# Side-chain preferences at the interface with a Motiliproteus thioesterase-like protein

This site on a thioesterase-like protein from Motiliproteus posed a mixed chemical problem. A strand offered backbone hydrogen bonds, while the helix beside it set nonpolar side chains among acidic ones, which are costly to bury without polar partners.

Target sequence: MDARVPFSAYRCQVLPEWIDYNGHMNVAYYVLAFDQATDAFLENIHLGQSYVKKHNHSAFVVDMNVTYKREVQVDAPLHFTTQLLEYSDKKLRIFHQMFHETEGFLVATNELLLVHVDLNSRKSCEFPSQVLARLDEIADHHQSLELSEQVGRILGLTPIDPLITDTDSRYSA

Starting minibinder, 79 residues: SKFYFEMERDGDYLDIRMRFEESSHSDRQYDVYMWVAGLIVLTGDEQLYERFVKKYGEEYVDELIEEFEKEYEKQQAQQ

The predicted pose of the binder on its target:
């Protein structure tokens, strides 16, 4: 992982098949694009598709949120960043931002809590040591990053400041 | 309840959350597609429905929609 910024390798363009009748990217495709950013991050930490095929382990979503801020049109260039918020021996919490690459504005955000699962037993399992070492490295680089005001809309490993969510009473249950 | 789904509009923002409670964990692709099923149902987006049916098959998409509707109705009945 680069030393200075959130993970930022994933880019795409808004495809014609993503556009609704209004000429804007349909809200469902924001989630599908974010899922690709998740794949890119997982690949970087050695949990990508090749890992899944070889070991029959995968990362499953436990909780996620998307906040849609701006509409985008066909061919809009999109650039994604991913910040590692926290992790344990079995889980990780990540935060994606989707930017319009050339105009620079924030399009949407996505926060996820993921759990590592053995696909044979369908139970959570510990990350391999290589993955934990990579997460340690990323965490060292990401710990100085500011938290977006959008963070904290899902369950985390540690309680989040209530001022971030006006619906956090649902999380305390 | 297998999951909790919430959609809220605040001015120009749309905020959507999905939490999978008491699940035995499903793969990430299925969970993302359940999210899409929720959008189809709650916005009535026929074009999105048709696109997903064409790509993934009507039986699969209808199963996602039926599961979403069942769980969402339970959620709404508790309000």
């Amino acid at each position: 992982m680069d030393a200075r910024v959130p993970f930022s390798a994933y880019r795409c363009q808004v495809l014609p098949e993503w556009i609704d009748y209004n000429g804007h990217m349909n809200v469902a495709y924001y989630v599908l694009a974010f899922d690709q950013a998740t794949d890119a991050f997982l690949e970087n930490i050695h949990l990508g598709q090749s890992y899944v095929k070889k070991h029959n382990h995968s990362a499953f979503v436990v909780d996620m949120n998307v906040t849609y801020k701006r509409e985008v049109q066909v061919d809009a260039p999109l650039h994604f960043t991913t910040q590692l918020l926290e992790y344990s021996d079995k889980k990780l919490r990540i935060f994606h931002q989707m930017f319009h690459e050339t105009e620079g504005f924030l399009v949407a955000t996505n926060e996820l809590l993921l759990v590592h699962v053995d696909l044979n037993s369908r139970k959570s399992c510990e990350f391999p040591s290589q993955v934990l070492a990579r997460l340690d490295e990323i965490a060292d680089h990401h710990q100085s990053l500011e938290l977006s005001e959008q963070v904290g809309r899902i369950l985390g490993l540690t309680p989040i400041d209530p001022l971030i969510t006006d619906t956090d009473s649902r999380y305390s249950a | 309840s297998k999951f909790y789904f919430e959609m809220e509009r605040d001015g120009d923002y749309l905020d959507i959350r999905m939490r999978f409670e008491e699940s035995s964990h499903s793969d990430r692709q299925y969970d993302v597609y359940m999210w899409v099923a929720g959008l189809i149902v709650l916005t009535g987006d026929e074009q999105l429905y048709e696109r997903f049916v064409k790509k993934y098959g009507e039986e699969y998409v209808d199963e996602l929609i039926e599961e979403f509707e069942k769980e969402y109705e339970k959620q709404q009945a508790q309000q």

All structures and outcomes here were computed predictions, and none was measured in a laboratory. Each design was made from, and compared with, the best design up to that point, called the parent.

## The binder's helices and paired strand

Tyrosine in place of Leu48 yielded a binder predicted to grip the target far less firmly than the parent. Leu48, on the binder's second helix, had rested against target Ala28 and Tyr29. The new design could not be placed reliably, so crowding by the larger ring remained an inference. Leucine stayed.

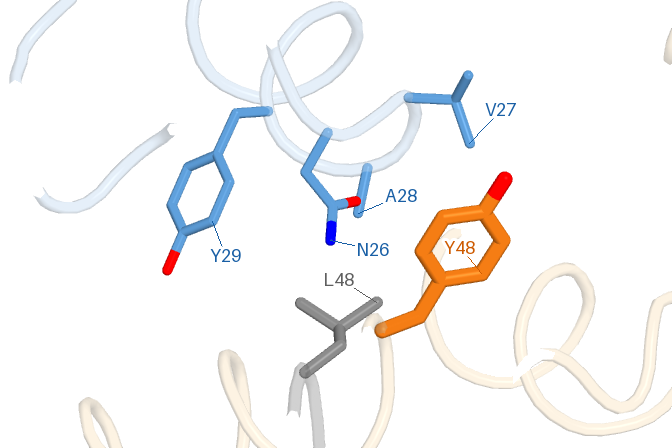
Tyrosine (orange) in place of binder Leu48 (gray), with target Asn26, Val27, Ala28 and Tyr29 (blue). Each close-up shows one of several predicted models, with close polar atoms joined by dashes; the text follows the consensus of the predictions, so the two can differ.

The form with glutamate in place of Met18, lysine in place of Trp35 and arginine in place of Gln47 was predicted to grip far less tightly. In the parent, Met18 paired with the backbone of target Met64, Trp35 covered target Val31 and Met64 through Val66, and Gln47 met target Asp20 and Tyr21. No dependable complex emerged, and the design was dropped. Charges near a nonpolar patch may have been costly, but no replacement could be singled out.

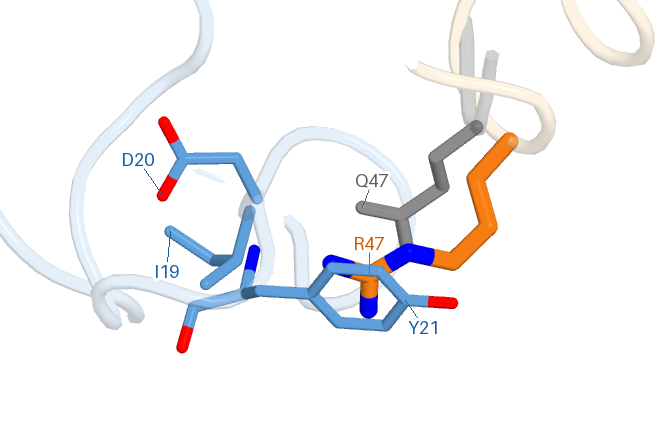
Arginine in place of binder Gln47, laid onto the parent's pose, with target Ile19, Asp20 and Tyr21.

When serine was put in place of Met18, predicted affinity fell. The backbone hydrogen bond to target Met64 survived, while at target Thr67 binder Tyr13 gained a contact and binder Asp15 lost a hydrogen bond. The small polar side chain may have left space unfilled, and methionine stayed.

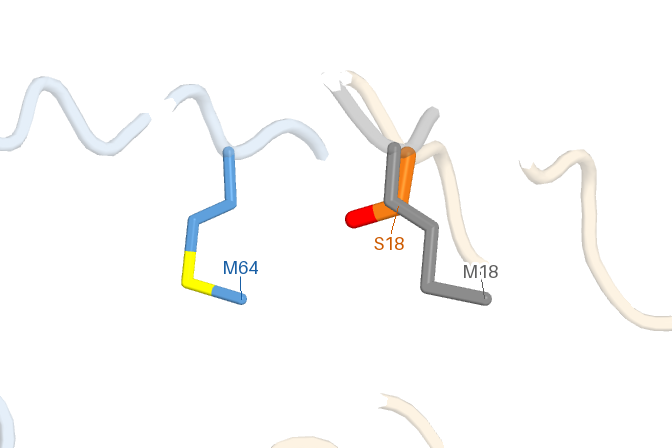
Serine in place of binder Met18, with target Met64.

With phenylalanine in place of Met18, the binder's modelled hold loosened. Pairing with target Met64 again persisted, but binder Asp15 lost its hydrogen bond to target Asn65. Nonpolar bulk alone seemed insufficient, perhaps because a rigid ring could not adapt as methionine did. The parent was retained.

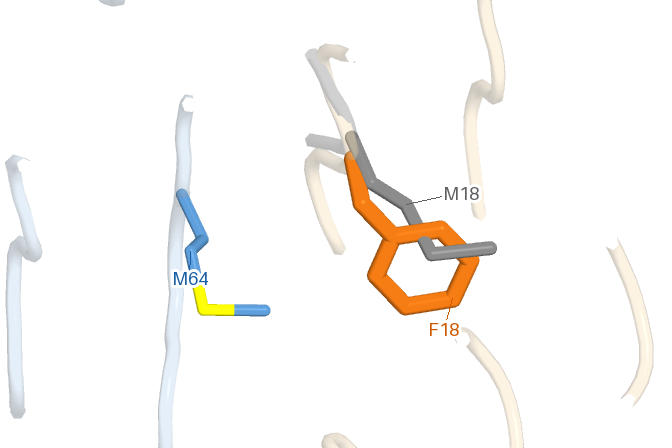
Phenylalanine in place of binder Met18, with target Met64.

## The first helix and the strand beside it

Given isoleucine in place of Val32, binding was expected to improve. On the binder's first helix, valine had touched target Val31, Leu32 and Asp35. Isoleucine kept these neighbours and also reached target Met64, although binder Arg51 stopped packing against target Glu17. The extra carbon probably filled space between the target's helix and strand. This design became the parent.

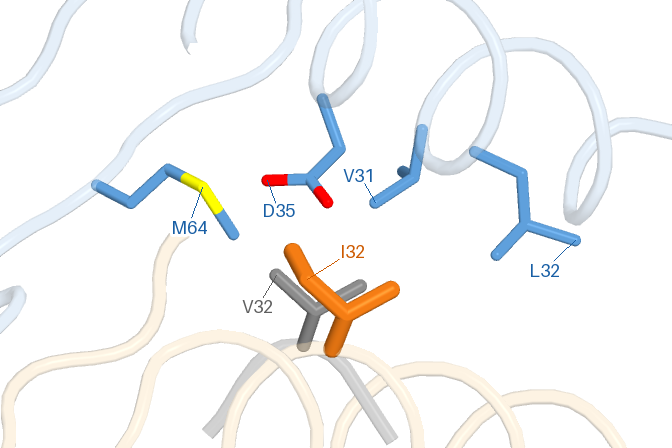
Isoleucine in place of binder Val32, with target Val31, Leu32, Asp35 and Met64.

Tyrosine in place of Arg28 yielded a binder predicted to grip far less firmly. The arginine, also on the first helix, had formed salt bridges with target Asp35 and Asp39 and lain against target Thr38 and Val61. With tyrosine, the binder's placement became uncertain, possibly because a broad ring fitted poorly where a flexible chain had lain. Arginine stayed.

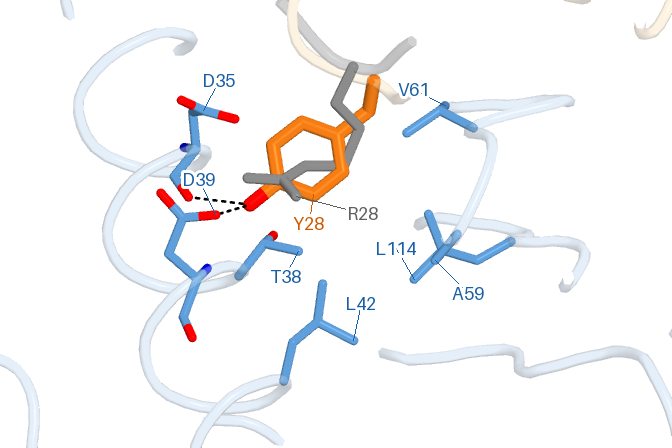
Tyrosine in place of binder Arg28, with target Asp35, Thr38, Asp39 and Val61.

The form with methionine in place of Arg19 was predicted to grip about as tightly as the parent. This strand position kept its contact with target Asp63 but lost target Leu155 and Ile164, suggesting that those contacts contributed little. The replacement was not carried forward.

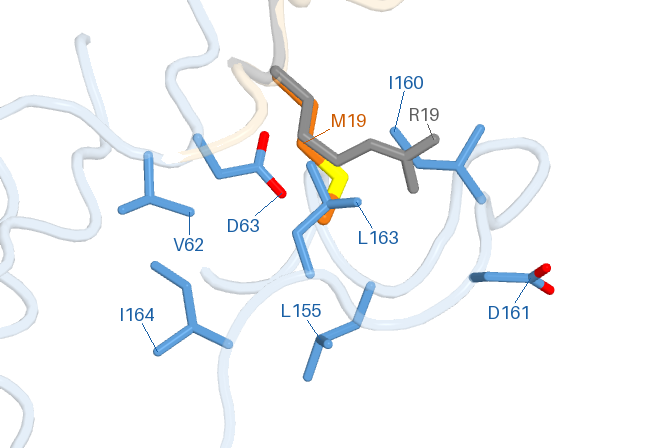
Methionine in place of binder Arg19, with target Asp63, Leu155 and Ile164.

When leucine was put in place of Met18, computed affinity fell. Backbone pairing with target Met64 remained, and binder Tyr4 reached target Leu157, but binder Phe20 and Ile32 lost contact with target Val61 and Met64, respectively. Taken with serine and phenylalanine, this suggested that methionine's long, unbranched chain best suited the surrounding packing, and it was retained.

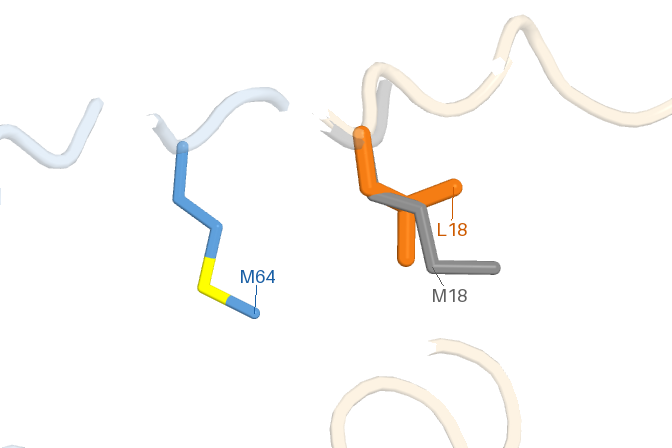
Leucine in place of binder Met18, with target Met64.

With glutamate in place of Arg28, the predicted hold stayed about the same. The salt bridges to target Asp35 and Asp39 gave way to a hydrogen bond with target Ser58 and packing against target Phe60. Among other shifts, binder Trp35 gained a hydrogen bond to target Tyr68, and binder Ile32 lost target Val31 and Met64. Unlike tyrosine, glutamate apparently found compensating partners, so positive charge did not seem essential here. The parent was unchanged.

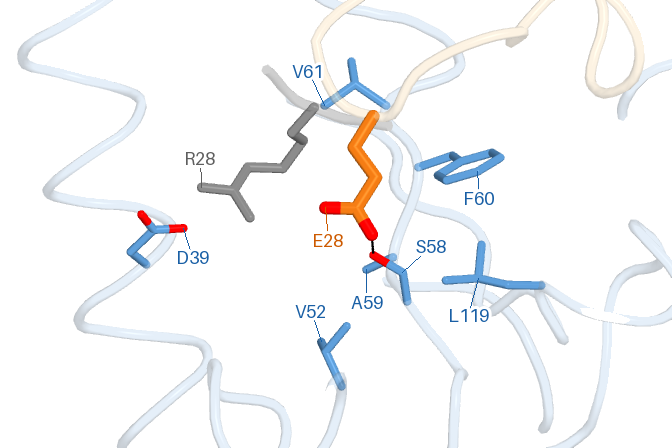
Glutamate in place of binder Arg28, with target Asp39, Ser58, Phe60 and Val61.

Given isoleucine in place of Leu39, stronger binding was expected. Both side chains reached from the first helix to target Val27 and Ala28. Elsewhere, binder Leu48 gained contact with target Tyr29, and binder Ile16 lost a backbone hydrogen bond to target Asn65. These contacts did not clearly explain the gain. The design became the parent.

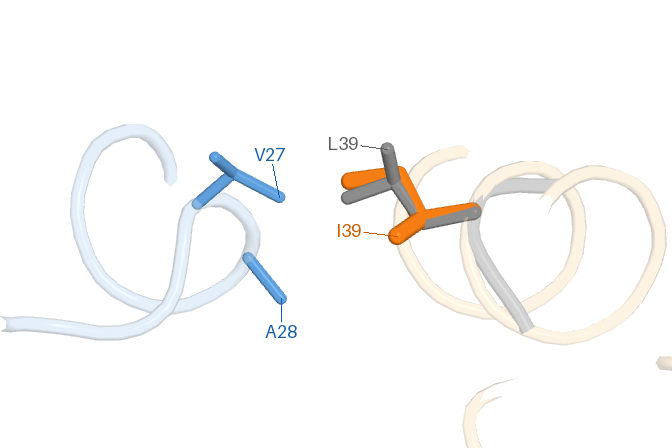
Isoleucine in place of binder Leu39, with target Val27 and Ala28.

## The rim of the interface

Phenylalanine in place of both Tyr13 and Leu14, with arginine in place of Leu48, yielded a binder predicted to grip far less firmly. On the parent's strand, Tyr13 had met target Lys69 and Leu14 had paired with target Tyr68, while the parent's Leu48 sat against target Ala28 and Tyr29. The design had no trustworthy bound arrangement and was dropped. A poor fit for larger residues at binder position 48 would agree with the tyrosine result, but the three effects could not be separated.

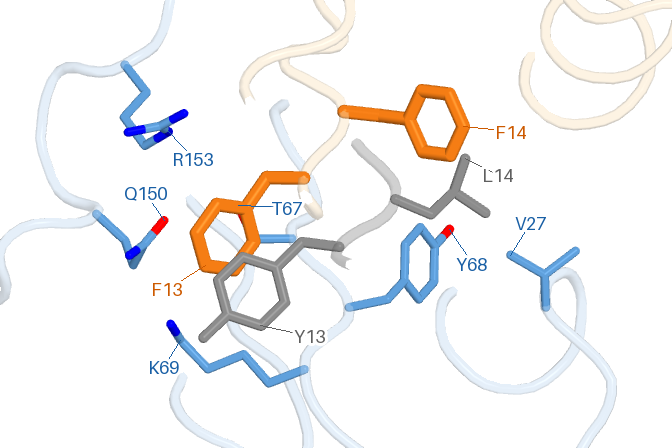
Phenylalanine in place of binder Tyr13 and Leu14, with target Val27, Thr67, Tyr68 and Lys69.

The form with proline in place of His25 was predicted to grip about as tightly as the parent. This loop position kept its contact with target Phe60 and its backbone hydrogen bond to target Arg122, and added target Val117. The histidine ring seemed dispensable, but the parent was kept.

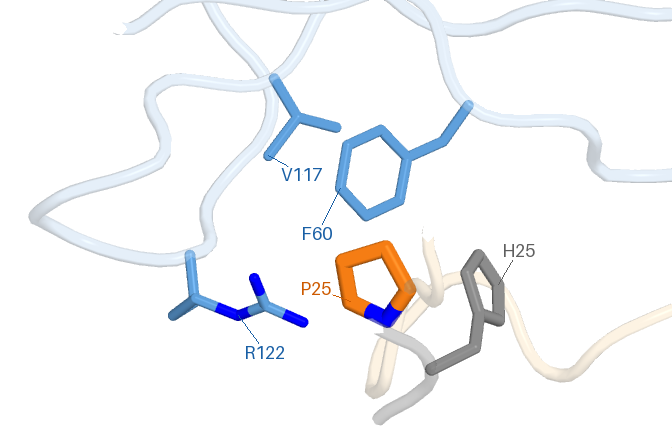
Proline in place of binder His25, with the parent laid onto the new pose beside target Phe60, Val117 and Arg122.

When glutamate was put in place of Tyr13 and asparagine in place of Asp15, predicted affinity rose. Binder Glu13 still lay against target Lys69 and now formed a salt bridge with it. Binder Asn15 gave up aspartate's salt bridge to target Arg153, kept the hydrogen bond to target Thr67 and added another to target Asn65. Binder Leu14 also reached target Val27. Better polar matching along the strand was a plausible cause, though neither replacement was tested alone. Both were carried forward.

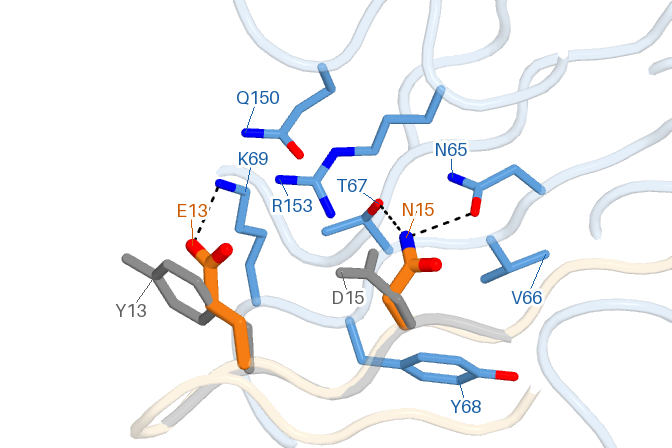
Glutamate in place of binder Tyr13 and asparagine in place of binder Asp15, with target Asn65, Thr67, Lys69 and Arg153.

## Across the strand, loop and helices

With lysine in place of Leu14, asparagine in place of Arg28 and valine in place of Arg51, the modelled hold loosened greatly. Lysine kept the pairing with target Tyr68 but lost target Val27. Asparagine traded the salt bridges to target Asp35 and Asp39 for contact with target Phe60 and a hydrogen bond to the backbone of target Val61. Valine only grazed target Tyr29, whereas arginine had hydrogen-bonded to the backbone of target Glu17 and Ile19. Any of these losses could have contributed, and the design was dropped.

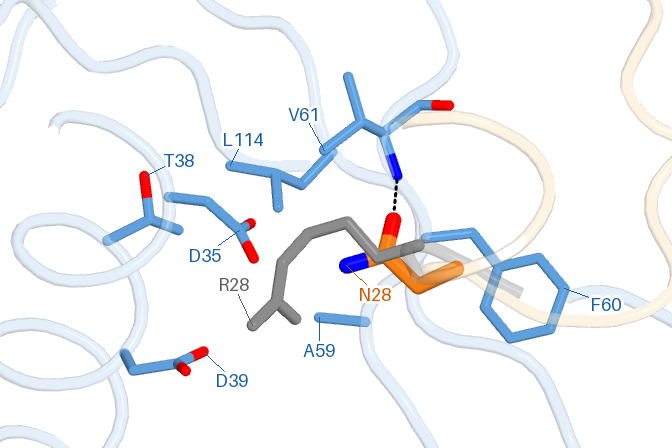
Asparagine in place of binder Arg28, with target Asp35, Asp39, Phe60 and Val61.

Given proline in place of His25, alanine in place of Asp31 and threonine in place of Trp35, binding was expected to improve. Proline kept target Phe60, exchanged target Val117 for Val115 and lost the backbone hydrogen bond to target Arg122. Alanine settled against target Val61, which aspartate had scarcely reached. Threonine kept target Val31 and Met64 but released target Asn65 and Val66. In addition, binder Ser26 paired with the backbone of target Val61, and binder Met18 packed against target Met64.

Removing charge and bulk may have let the binder sit closer. Proline alone had made little difference in an earlier parent, and the other replacements were not isolated, so the gain belonged to the set. This design became the parent.

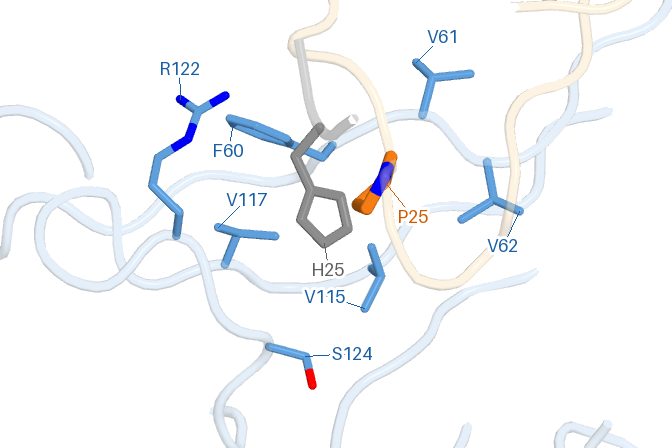
Proline in place of binder His25, with target Phe60, Val61, Val115, Val117 and Arg122.

Leucine in place of Ile16 yielded a binder predicted to grip about as firmly as the parent. Backbone pairing with target Val66 persisted, but packing against target Tyr68 disappeared, as did that of binder Arg17 against target Asp63 and Asn65. The backbone may have mattered more here than side-chain branching. Isoleucine stayed.

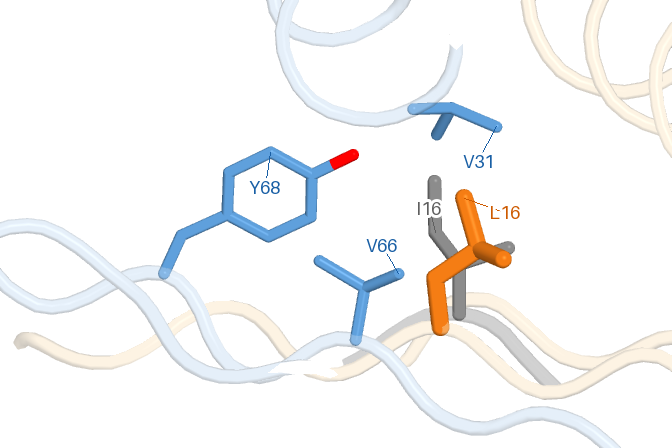
Leucine in place of binder Ile16, with target Val31, Val66 and Tyr68.

## The interface as a whole

The best design carried Glu13, Asn15, Pro25, Ala31, Ile32, Thr35 and Ile39, and was predicted to bind far better than the starting minibinder.

Its sequence was: SKFYFEMERDGDELNIRMRFEESSPSDRQYAIYMTVAGIIVLTGDEQLYERFVKKYGEEYVDELIEEFEKEYEKQQAQQ

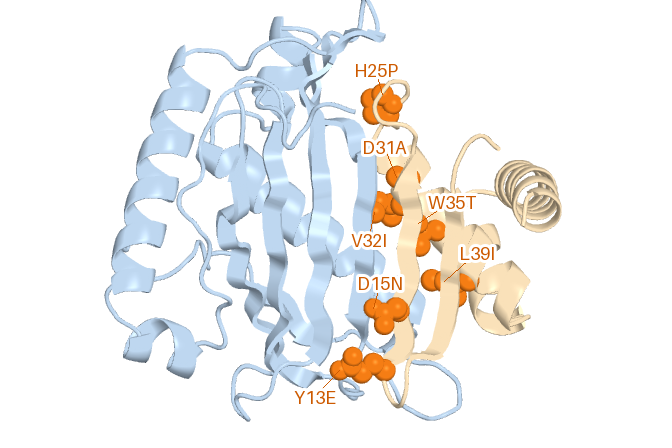
The final complex, with the target pale blue, the binder pale orange and side chains that differ from the start as orange spheres.

The predictions favored a binder whose strand positions 14, 16, 18 and 20 paired with the backbone of target Tyr68, Val66, Met64 and Val62. Methionine was preferred at binder position 18, and glutamate at 13 with asparagine at 15 jointly suited target Lys69 and Thr67. On the binder's first helix, isoleucine was favored at 32, against target Val31 and Met64, and at 39, against target Val27 and Ala28. The compact binder residues Pro25, Ala31 and Thr35 were favored as a group. Binder Arg28, Leu48 and Arg51 completed the main contacts, although glutamate was tolerated at 28, as were leucine at 16 and methionine at 19.

The predictions argued against tyrosine at binder positions 28 or 48, and against serine, phenylalanine or leucine at 18. With less certainty about the cause, they also disfavored the combinations that put charged side chains at the binder's originally nonpolar positions 14, 18, 35 or 48.